# Designing a minibinder against tagatose-bisphosphate aldolase

The target is tagatose-bisphosphate aldolase from the Terrabacteria group.

Target sequence: MAEDLPFFLELVSYDASGLDVKGADYAKAKPHKVNEMMKEFSAEKYHVDVLKVEVPVNMTFVEGYSDGEVVYSQDEAAKYFVEQSQASHLPFIFLSAGVSAELFRDTLRFAKEAGSTFNGVLCGRATWADGVPVFVQDGEQAAIEWLQTQGKQNIDELNEVLKTTATPIK

Starting binder: EVEVMAEILESFEKDGNTYYIVQDIDNNVYWFRQDEDGNVIFLGATIDSSDLIITAEFYYDEDGEPRVRVRVRRR

Computed backbone of the complex, before any changes:
């Protein structure tokens, strides 16, 4: 008897011409790339239950978040978050994209204020990866203790932000 | 008993065991050890598990992708 598991589909944008995905030129194209993939894979023929997607802008190029070049005003970035939410009828959750835990939490707050209806996040490596060196160096029991202390704190901090930013899946 | 839908975030091997880091939809993180005989032992989680029995089954779906099923019940 087959089991009925939710289908989570991960969508990660790229540039076929080889642009640096962390660069300003890619940042200009990123919102369109993200939203077009979401539109395509929301079609019923794919049977997707949840989309795992990128934040539609590179926050390090947003006015007020950038240390250098600005690609988006805050109004433009906010618009891209709303357009992403309108690109699909499916629930979607954000990938952390390798940014710091603090920037990711700030991004979730920005997204909510902008009007995004994102439904959650996938935990970034920052929530659990530091437990792996603890395991390697100090053994299994130490890693369990790390998970139950620092790991729990990392998740609790993220979940506190999610309580006021994410839209419940229903 | 409740079945929790979850994903494997990472795995690694040490001393003949495979360790799995697993996330559920509520962002709870679980660590498991699977030995060479396939026995799966729950190691710990970011939730209070002191009154819970947590088990997991690791398998490959029809496309060959590794998957996990987590089950939780009260002691």
């Amino acid at each position: 008897m087959a089991e009925d598991l939710p289908f989570f589909l991960e969508l990660v944008s790229y540039d076929a011409s080889g642009l640096d995905v962390k660069g300003a030129d890619y940042a200009k194209a990123k919102p369109h790339k993200v939203n077009e993939m979401m539109k395509e894979f929301s079609a019923e023929k794919y049977h997707v239950d949840v989309l795992k997607v990128e934040v539609p802008v590179n926050m390090t190029f947003v006015e007020g978040y950038s240390d250098g070049e600005v690609v988006y005003s805050q109004d433009e970035a906010a618009k891209y978050f709303v357009e992403q939410s309108q690109a699909s009828h499916l629930p979607f959750i954000f990938l952390s994209a390798g940014v710091s835990a603090e920037l990711f939490r700030d991004t979730l707050r920005f997204a909510k204020e902008a009007g995004s209806t994102f439904n959650g996040v996938l935990c970034g490596r920052a929530t659990w990866a530091d437990g792996v060196p603890v395991f390697v160096q100090d053994g299994e029991q130490a890693a369990i203790e790390w998970l139950q202390t620092q790991g729990k704190q990392n998740i609790d901090e993220l979940n506190e932000v999610l309580k006021t930013t994410a839209t419940p899946i229903k | 008993e409740v079945e929790v839908m979850a994903e494997i975030l990472e795995s690694f091997e040490k001393d003949g065991n495979t360790y799995y880091i697993v996330q559920d939809i509520d962002n709870n993180v679980y660590w498991f050890r699977q030995d060479e005989d396939g026995n799966v032992i729950f190691l710990g989680a970011t939730i209070d598990s002191s009154d819970l029995i947590i088990t997991a089954e690791f398998y490959y779906d029809e496309d060959g992708e590794p998957r996990v099923r987590v089950r939780v019940r009260r002691r």

All structures and binding effects here are computed predictions, not experimental measurements.

## 1. M5L and L43W

In the starting design, our first reference, binder M5 rests against target P6, and binder L43 against target E140 and I144. With M5L and L43W, the candidate is a poorer predicted binder. It cannot be placed reliably on the target. Tryptophan may be too bulky at position 43, but either substitution could be responsible.

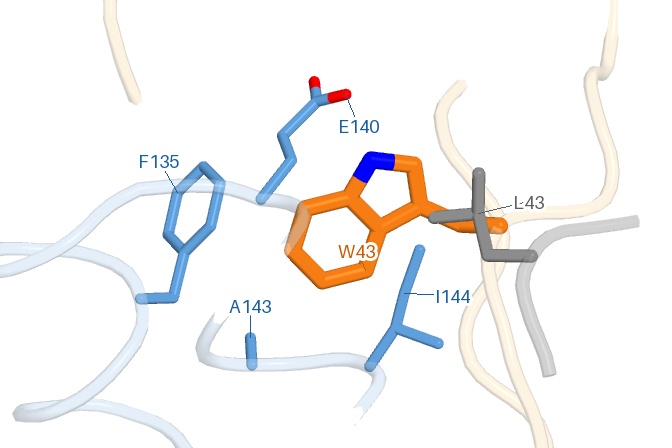
L43W near target F135, E140, A143 and I144, with the old side chain gray, the new one orange and target residues blue. Throughout, dashed lines are the polar contacts of just the one model drawn; the text follows the consensus of the predictions, so the two can differ.

## 2. E7R and Q23M

E7R reverses a charge that pairs with target K52 beside F8. Q23M replaces a glutamine that touches target L122 and C123 and hydrogen-bonds to the C123 backbone. The pair is predicted to be deleterious. No dependable binding mode emerges, plausibly because arginine repels lysine and methionine lacks glutamine's hydrogen-bonding amide.

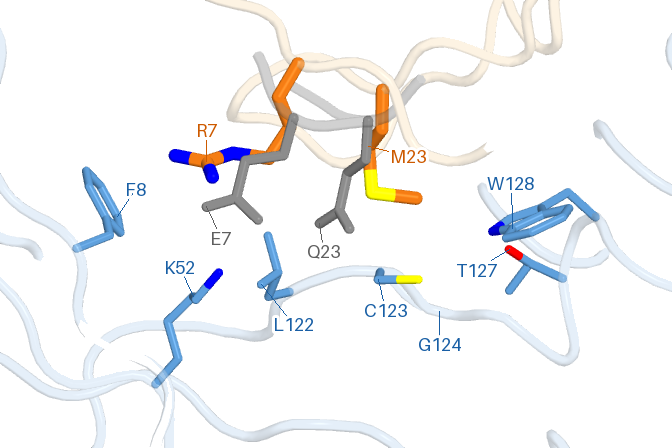
Q23M and E7R with target F8, K52, L122 and C123.

## 3. E10K and Q23F

Binder E10 forms a salt bridge with target R125 and touches W128, while binder Q23 bonds to the target's C123 backbone. Together, E10K and Q23F are predicted to be neutral, and the reference stays. The lysine still touches W128, the phenylalanine meets target I93, L122 and C123, and binder N27 picks up the backbone bond. These gains may offset the lost polar contacts.

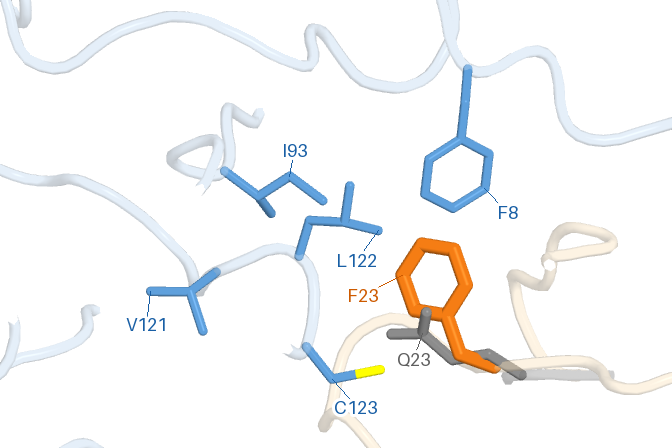
Q23F beside target I93, L122 and C123.

## 4. E3L and M5Y

E3L replaces a first-strand glutamate that grazes target L5, and M5Y replaces the loop methionine on target P6. The modelled interface improves, making this the reference. The leucine lies against target E3 and L5, the tyrosine meets target F8, and binder D26 and N27 gain hydrogen bonds. Better hydrophobic and aromatic packing is a likely reason, though the two contributions are not separated.

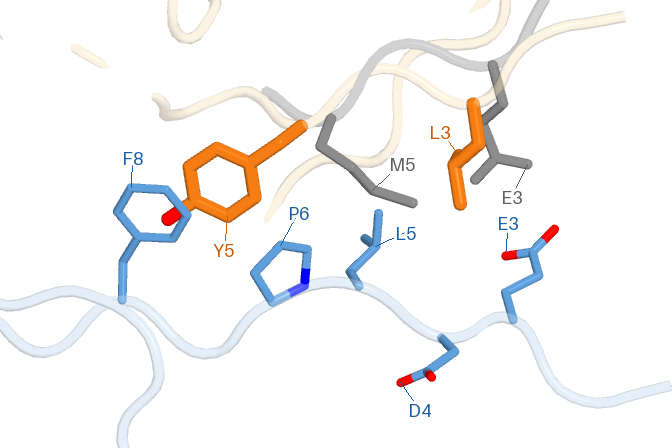
M5Y and E3L with target E3, L5, P6 and F8.

## 5. L3E, L9S and E10A

L3E removes the new leucine from target E3 and L5. L9S and E10A shorten two residues on target W128, the latter also paired with target R125. The combination is predicted to be neutral and is not kept. Contacts with target L5 and W128 survive, and the R125 salt bridge again appears dispensable.

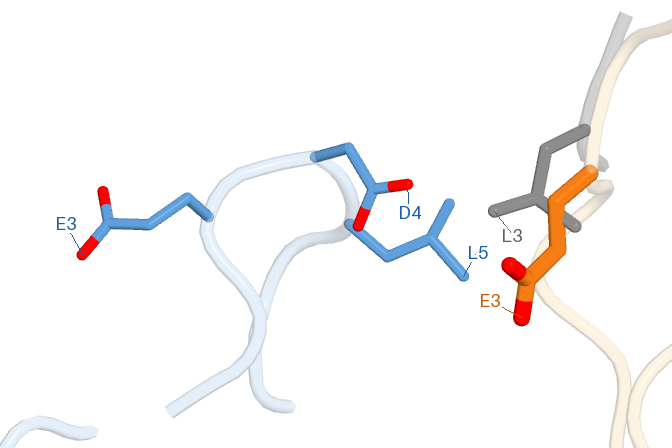
L3E near target E3, D4 and L5.

## 6. N27I and A45F

Binder N27 bonds to the target's C123 backbone and touches I155, whereas binder A45 only skims target L147 and Q148. N27I with A45F is expected to reduce affinity. Isoleucine reaches target L158 but cannot make the hydrogen bond, and phenylalanine adds no firm contact. Binder D26 also loses its bond to target N159, so lost hydrogen bonding is a plausible cause.

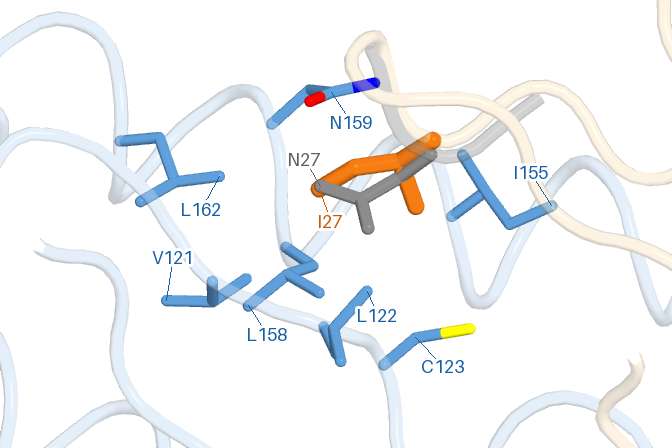
N27I among target C123, I155, L158 and N159.

## 7. K14L and R33Q

K14L changes a residue lying on target F135, and R33Q changes the salt-bridge partner of target E140. The pair is predicted to destabilize the complex. Leucine keeps the F135 contact, but glutamine hardly reaches E140, which makes the missing charge pair the likelier cause.

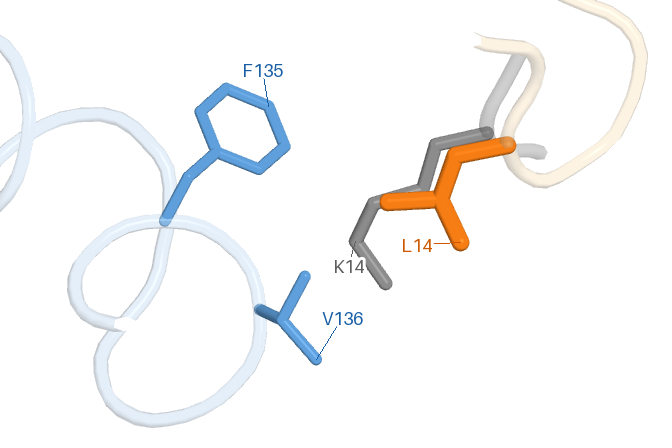
K14L beside target F135 and V136.

## 8. Y5F, F12N and Q23H

Binder Y5 contacts target F8, binder F12 covers target V132 and F135, and binder Q23 engages target L122 and C123. With Y5F, F12N and Q23H, the modelled interface deteriorates. The new contacts are uncertain. Putting a small polar residue on a hydrophobic patch could be costly, but F12N is not tested alone.

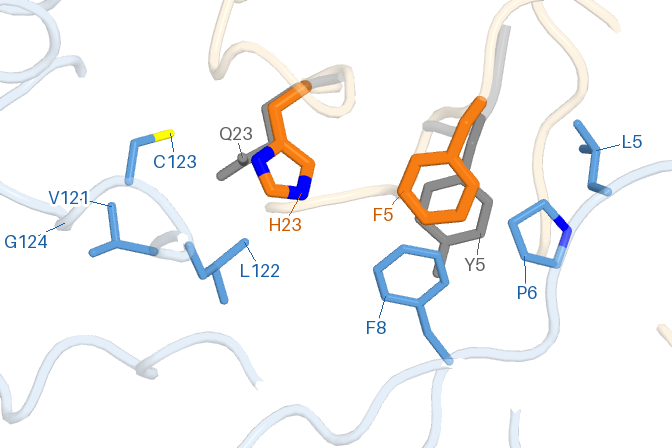
Q23H and Y5F with target F8, L122 and C123.

## 9. Y19W, W31F and A45M

Y19W enlarges a ring on target F135, W31F shrinks one spanning target G131, V132, F135, A143 and L147, and A45M extends a residue near target L147 and Q148. This candidate is a better predicted binder and becomes the reference.

Binder W19 keeps the F135 contact and hydrogen-bonds to target E140. Binder F31 settles on target A143 and I144, while the methionine stays peripheral. The redistributed aromatic bulk may fit this helical surface better.

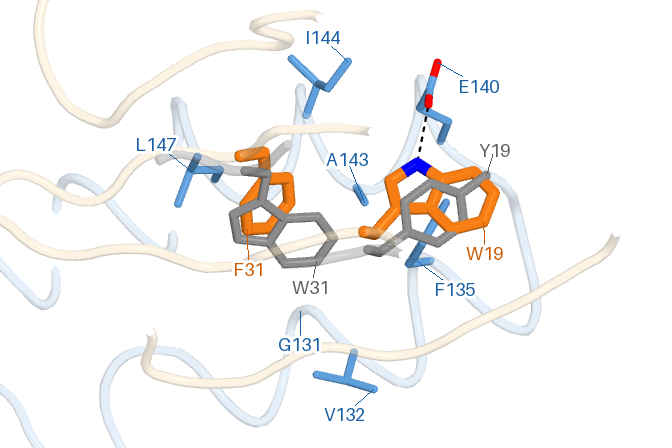
W31F and Y19W against target F135, E140, A143 and I144.

## 10. I21V, N27Q and V29S

Binder I21 sits on target W128, binder N27 now lies loosely near target C123 and I155, and binder V29 contacts target L147 and I155. I21V, N27Q and V29S leave predicted binding about the same and are not adopted. Valine retains W128, and glutamine bonds to the target's V121 backbone, perhaps compensating for the serine's scant packing.

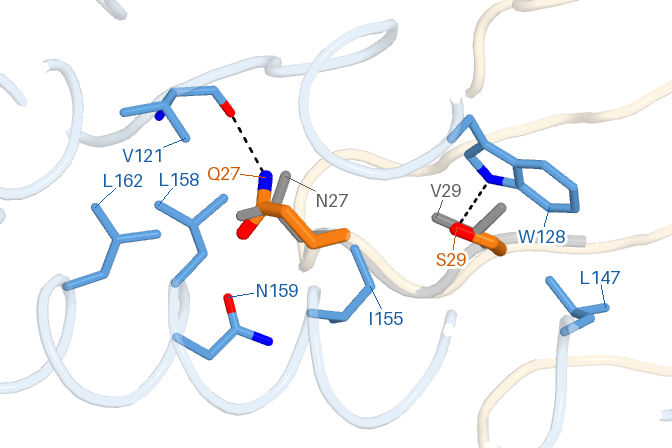
N27Q and V29S with target V121, L147, I155 and L158.

## 11. Y30H and F31P

Y30H and F31P alter neighbours in the binder's fourth strand, one brushing target L147 and the other seated on target A143 and I144. The pair is predicted to be strongly deleterious, and no trustworthy pose results. Proline lacks the backbone NH used in strand pairing, so it probably disturbs the sheet as well as removing an aromatic contact.

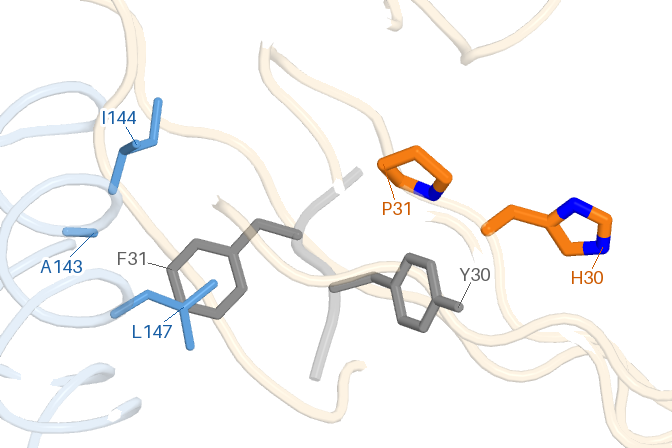
F31P and Y30H laid onto the reference pose, near target A143, I144 and L147.

## 12. Y30M and L43R

Y30M changes the same marginal contact with target L147, and L43R replaces the leucine on target E140 and I144. The result is a far poorer predicted binder, with no reliable placement. Despite the nearby glutamate, position 43 may need a compact nonpolar side chain, although losing binder Y30 could also matter.

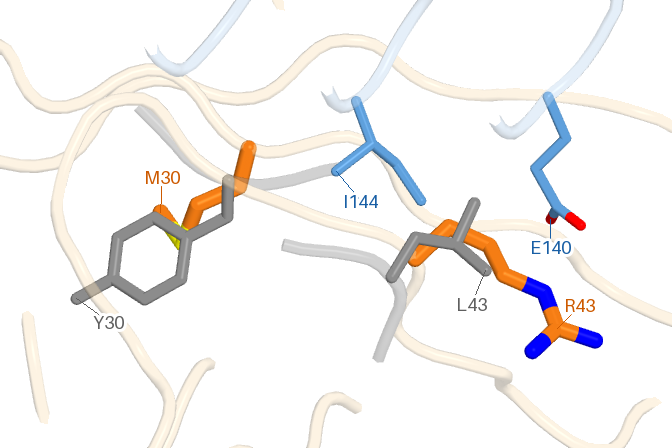
L43R and Y30M with target E140 and I144.

## 13. L9A and N28Q

L9A trims a second-strand residue on target W128, and N28Q lengthens one with no consistent target contact. The pair is expected to enhance affinity and is carried forward.

Alanine still touches W128, while the new glutamine only grazes target I155 and N159. Binder Q23 trades packing on target L122 and C123 for a hydrogen bond to T127, and binder D26 regains its bond to target N159. A smaller residue at position 9 may let the sheet settle differently, but neither substitution is isolated.

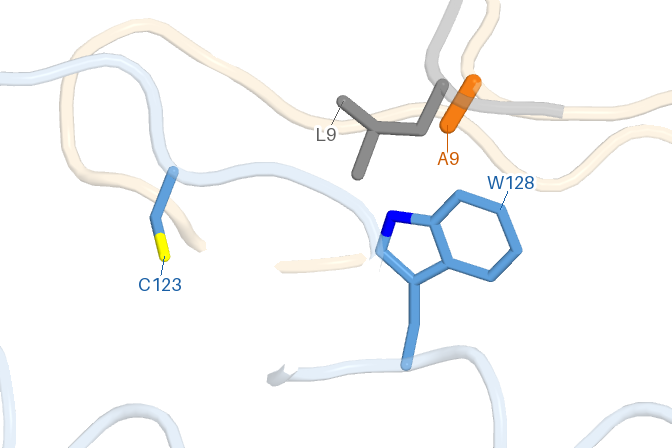
L9A beside target C123 and W128.

## 14. K14Y and D26K

Binder K14 now has no lasting target contact, and binder loop residue D26 bonds through its backbone to target N159. K14Y with D26K is predicted to be neutral, so the reference stands. Tyrosine reaches target F135, and lysine preserves the backbone bond. Binder W19 loses its bond to target E140 and binder F31 changes partners, possibly cancelling any gain.

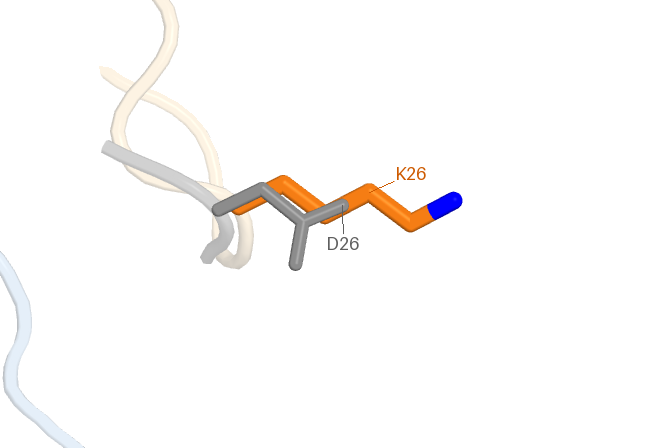
D26K, with no target residue close enough to draw.

## 15. E1R and R33L

E1R changes the binder's first residue, which has no regular partner on the target, and R33L replaces the arginine paired with target E140. The modelled interface deteriorates sharply. The pose is uncertain, but leucine cannot form a salt bridge, and candidate 7 also suggests that this one matters.

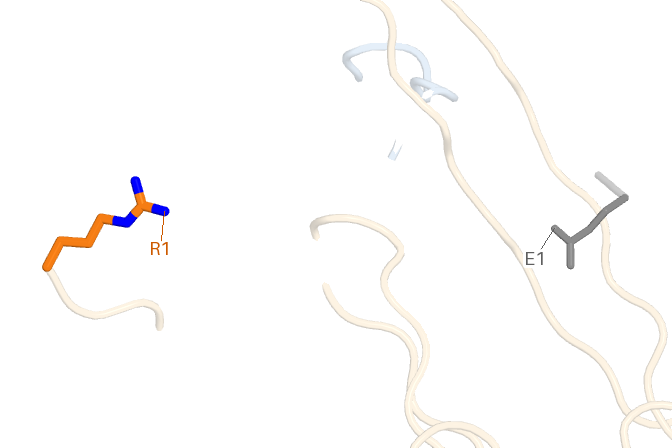
E1R laid onto the reference pose, with no target residue near enough to show.

## 16. D26Y and Q28L

Binder D26 makes the backbone bond to target N159, and binder Q28 lightly touches target I155 and N159. D26Y with Q28L is expected to reduce affinity greatly. Yet the bond persists and leucine still skims I155, so the contacts do not explain a loss this large.

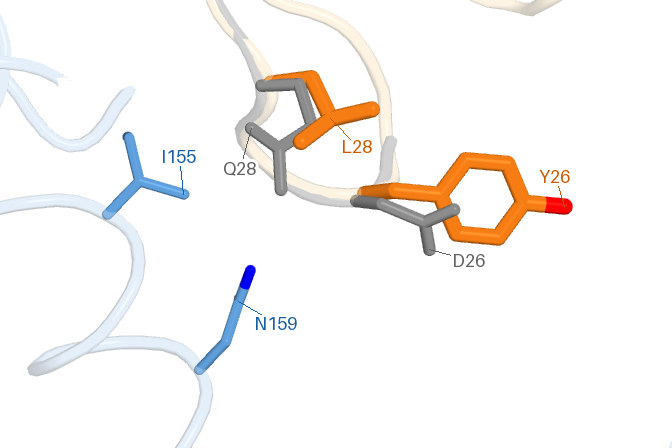
D26Y and Q28L near target I155 and N159.

## 17. V2E, K14Y, D26K and S50D

This candidate combines K14Y and D26K with V2E in the first strand and S50D in a loop. Of the old residues, only D26 consistently engages the target, at N159. The set is predicted to stabilize the complex and becomes the reference.

The tyrosine meets target F135, the backbone bond remains, and binder W19 and F31 gain target V132 and L147, respectively. Comparison with candidate 14 points to the two added acidic residues, although neither makes a steady target contact. They may act through overall charge or the binder's own fold.

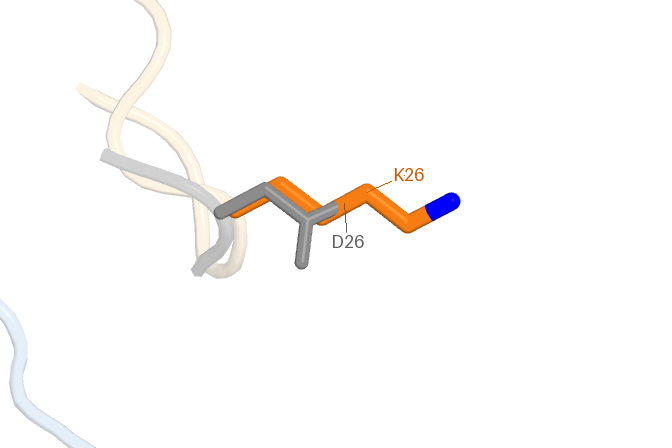
D26K, with no target residue within drawing distance.

## 18. L3M and L43Y

L3M replaces the leucine on target L5, and L43Y the one on target E140 and I144. The pair is predicted to destabilize the complex severely. Both contacts persist and tyrosine even hydrogen-bonds to E140, but binder W19 leaves target V132 and binder K26 loses its bond to target N159. Extra bulk at position 43 may shift the binder, consistent with candidates 1 and 12.

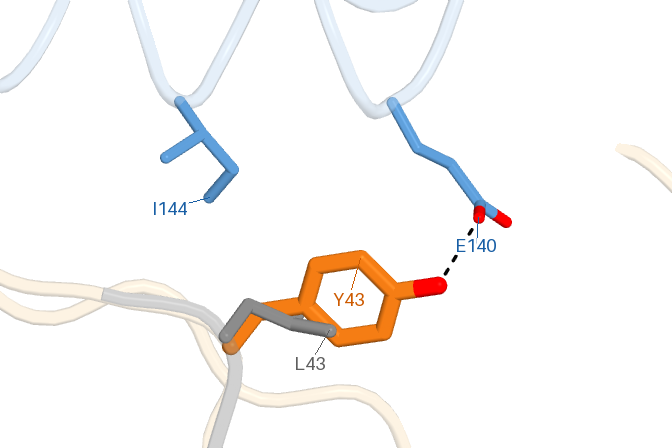
L43Y against target E140 and I144.

## What this target wants from a binder

Candidate 17 is the best overall, a far better predicted binder than the start. It carries V2E, E3L, M5Y, L9A, K14Y, Y19W, D26K, N28Q, W31F, A45M and S50D.

Final sequence: EELVYAEIAESFEYDGNTWYIVQDIKNQVYFFRQDEDGNVIFLGMTIDSDDLIITAEFYYDEDGEPRVRVRVRRR

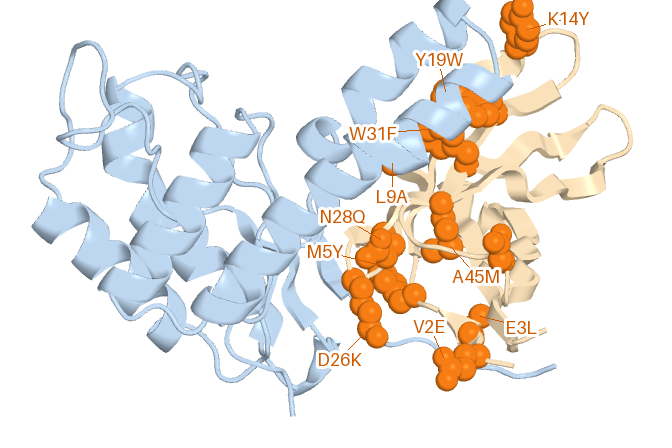
The final complex, with the target pale blue, the binder pale orange and side chains that differ from the start as orange spheres.

The predictions favor a sheet that lays nonpolar side chains across the target's helices. Binder aromatics F12, Y14 and W19 cover target V132 and F135, while binder V29, F31 and T46 cover the patch around target L147. Alanine suffices at binder position 9 against target W128, and binder L3 and Y5 suit the patch at target L5 and F8.

The favored polar contacts are salt bridges from binder E7 to target K52 and from binder R33 to target E140. Amides at binder positions 23 and 27 add hydrogen bonds to target C123, T127 and N159. The bridge to target R125 appears optional.

Because substitutions come in groups, the cautions are inferences. The predictions disfavor replacing binder L43 with something larger, removing the charge at position 33, reversing it at position 7, putting proline in the fourth strand, or giving up hydrogen bonds without compensating contacts.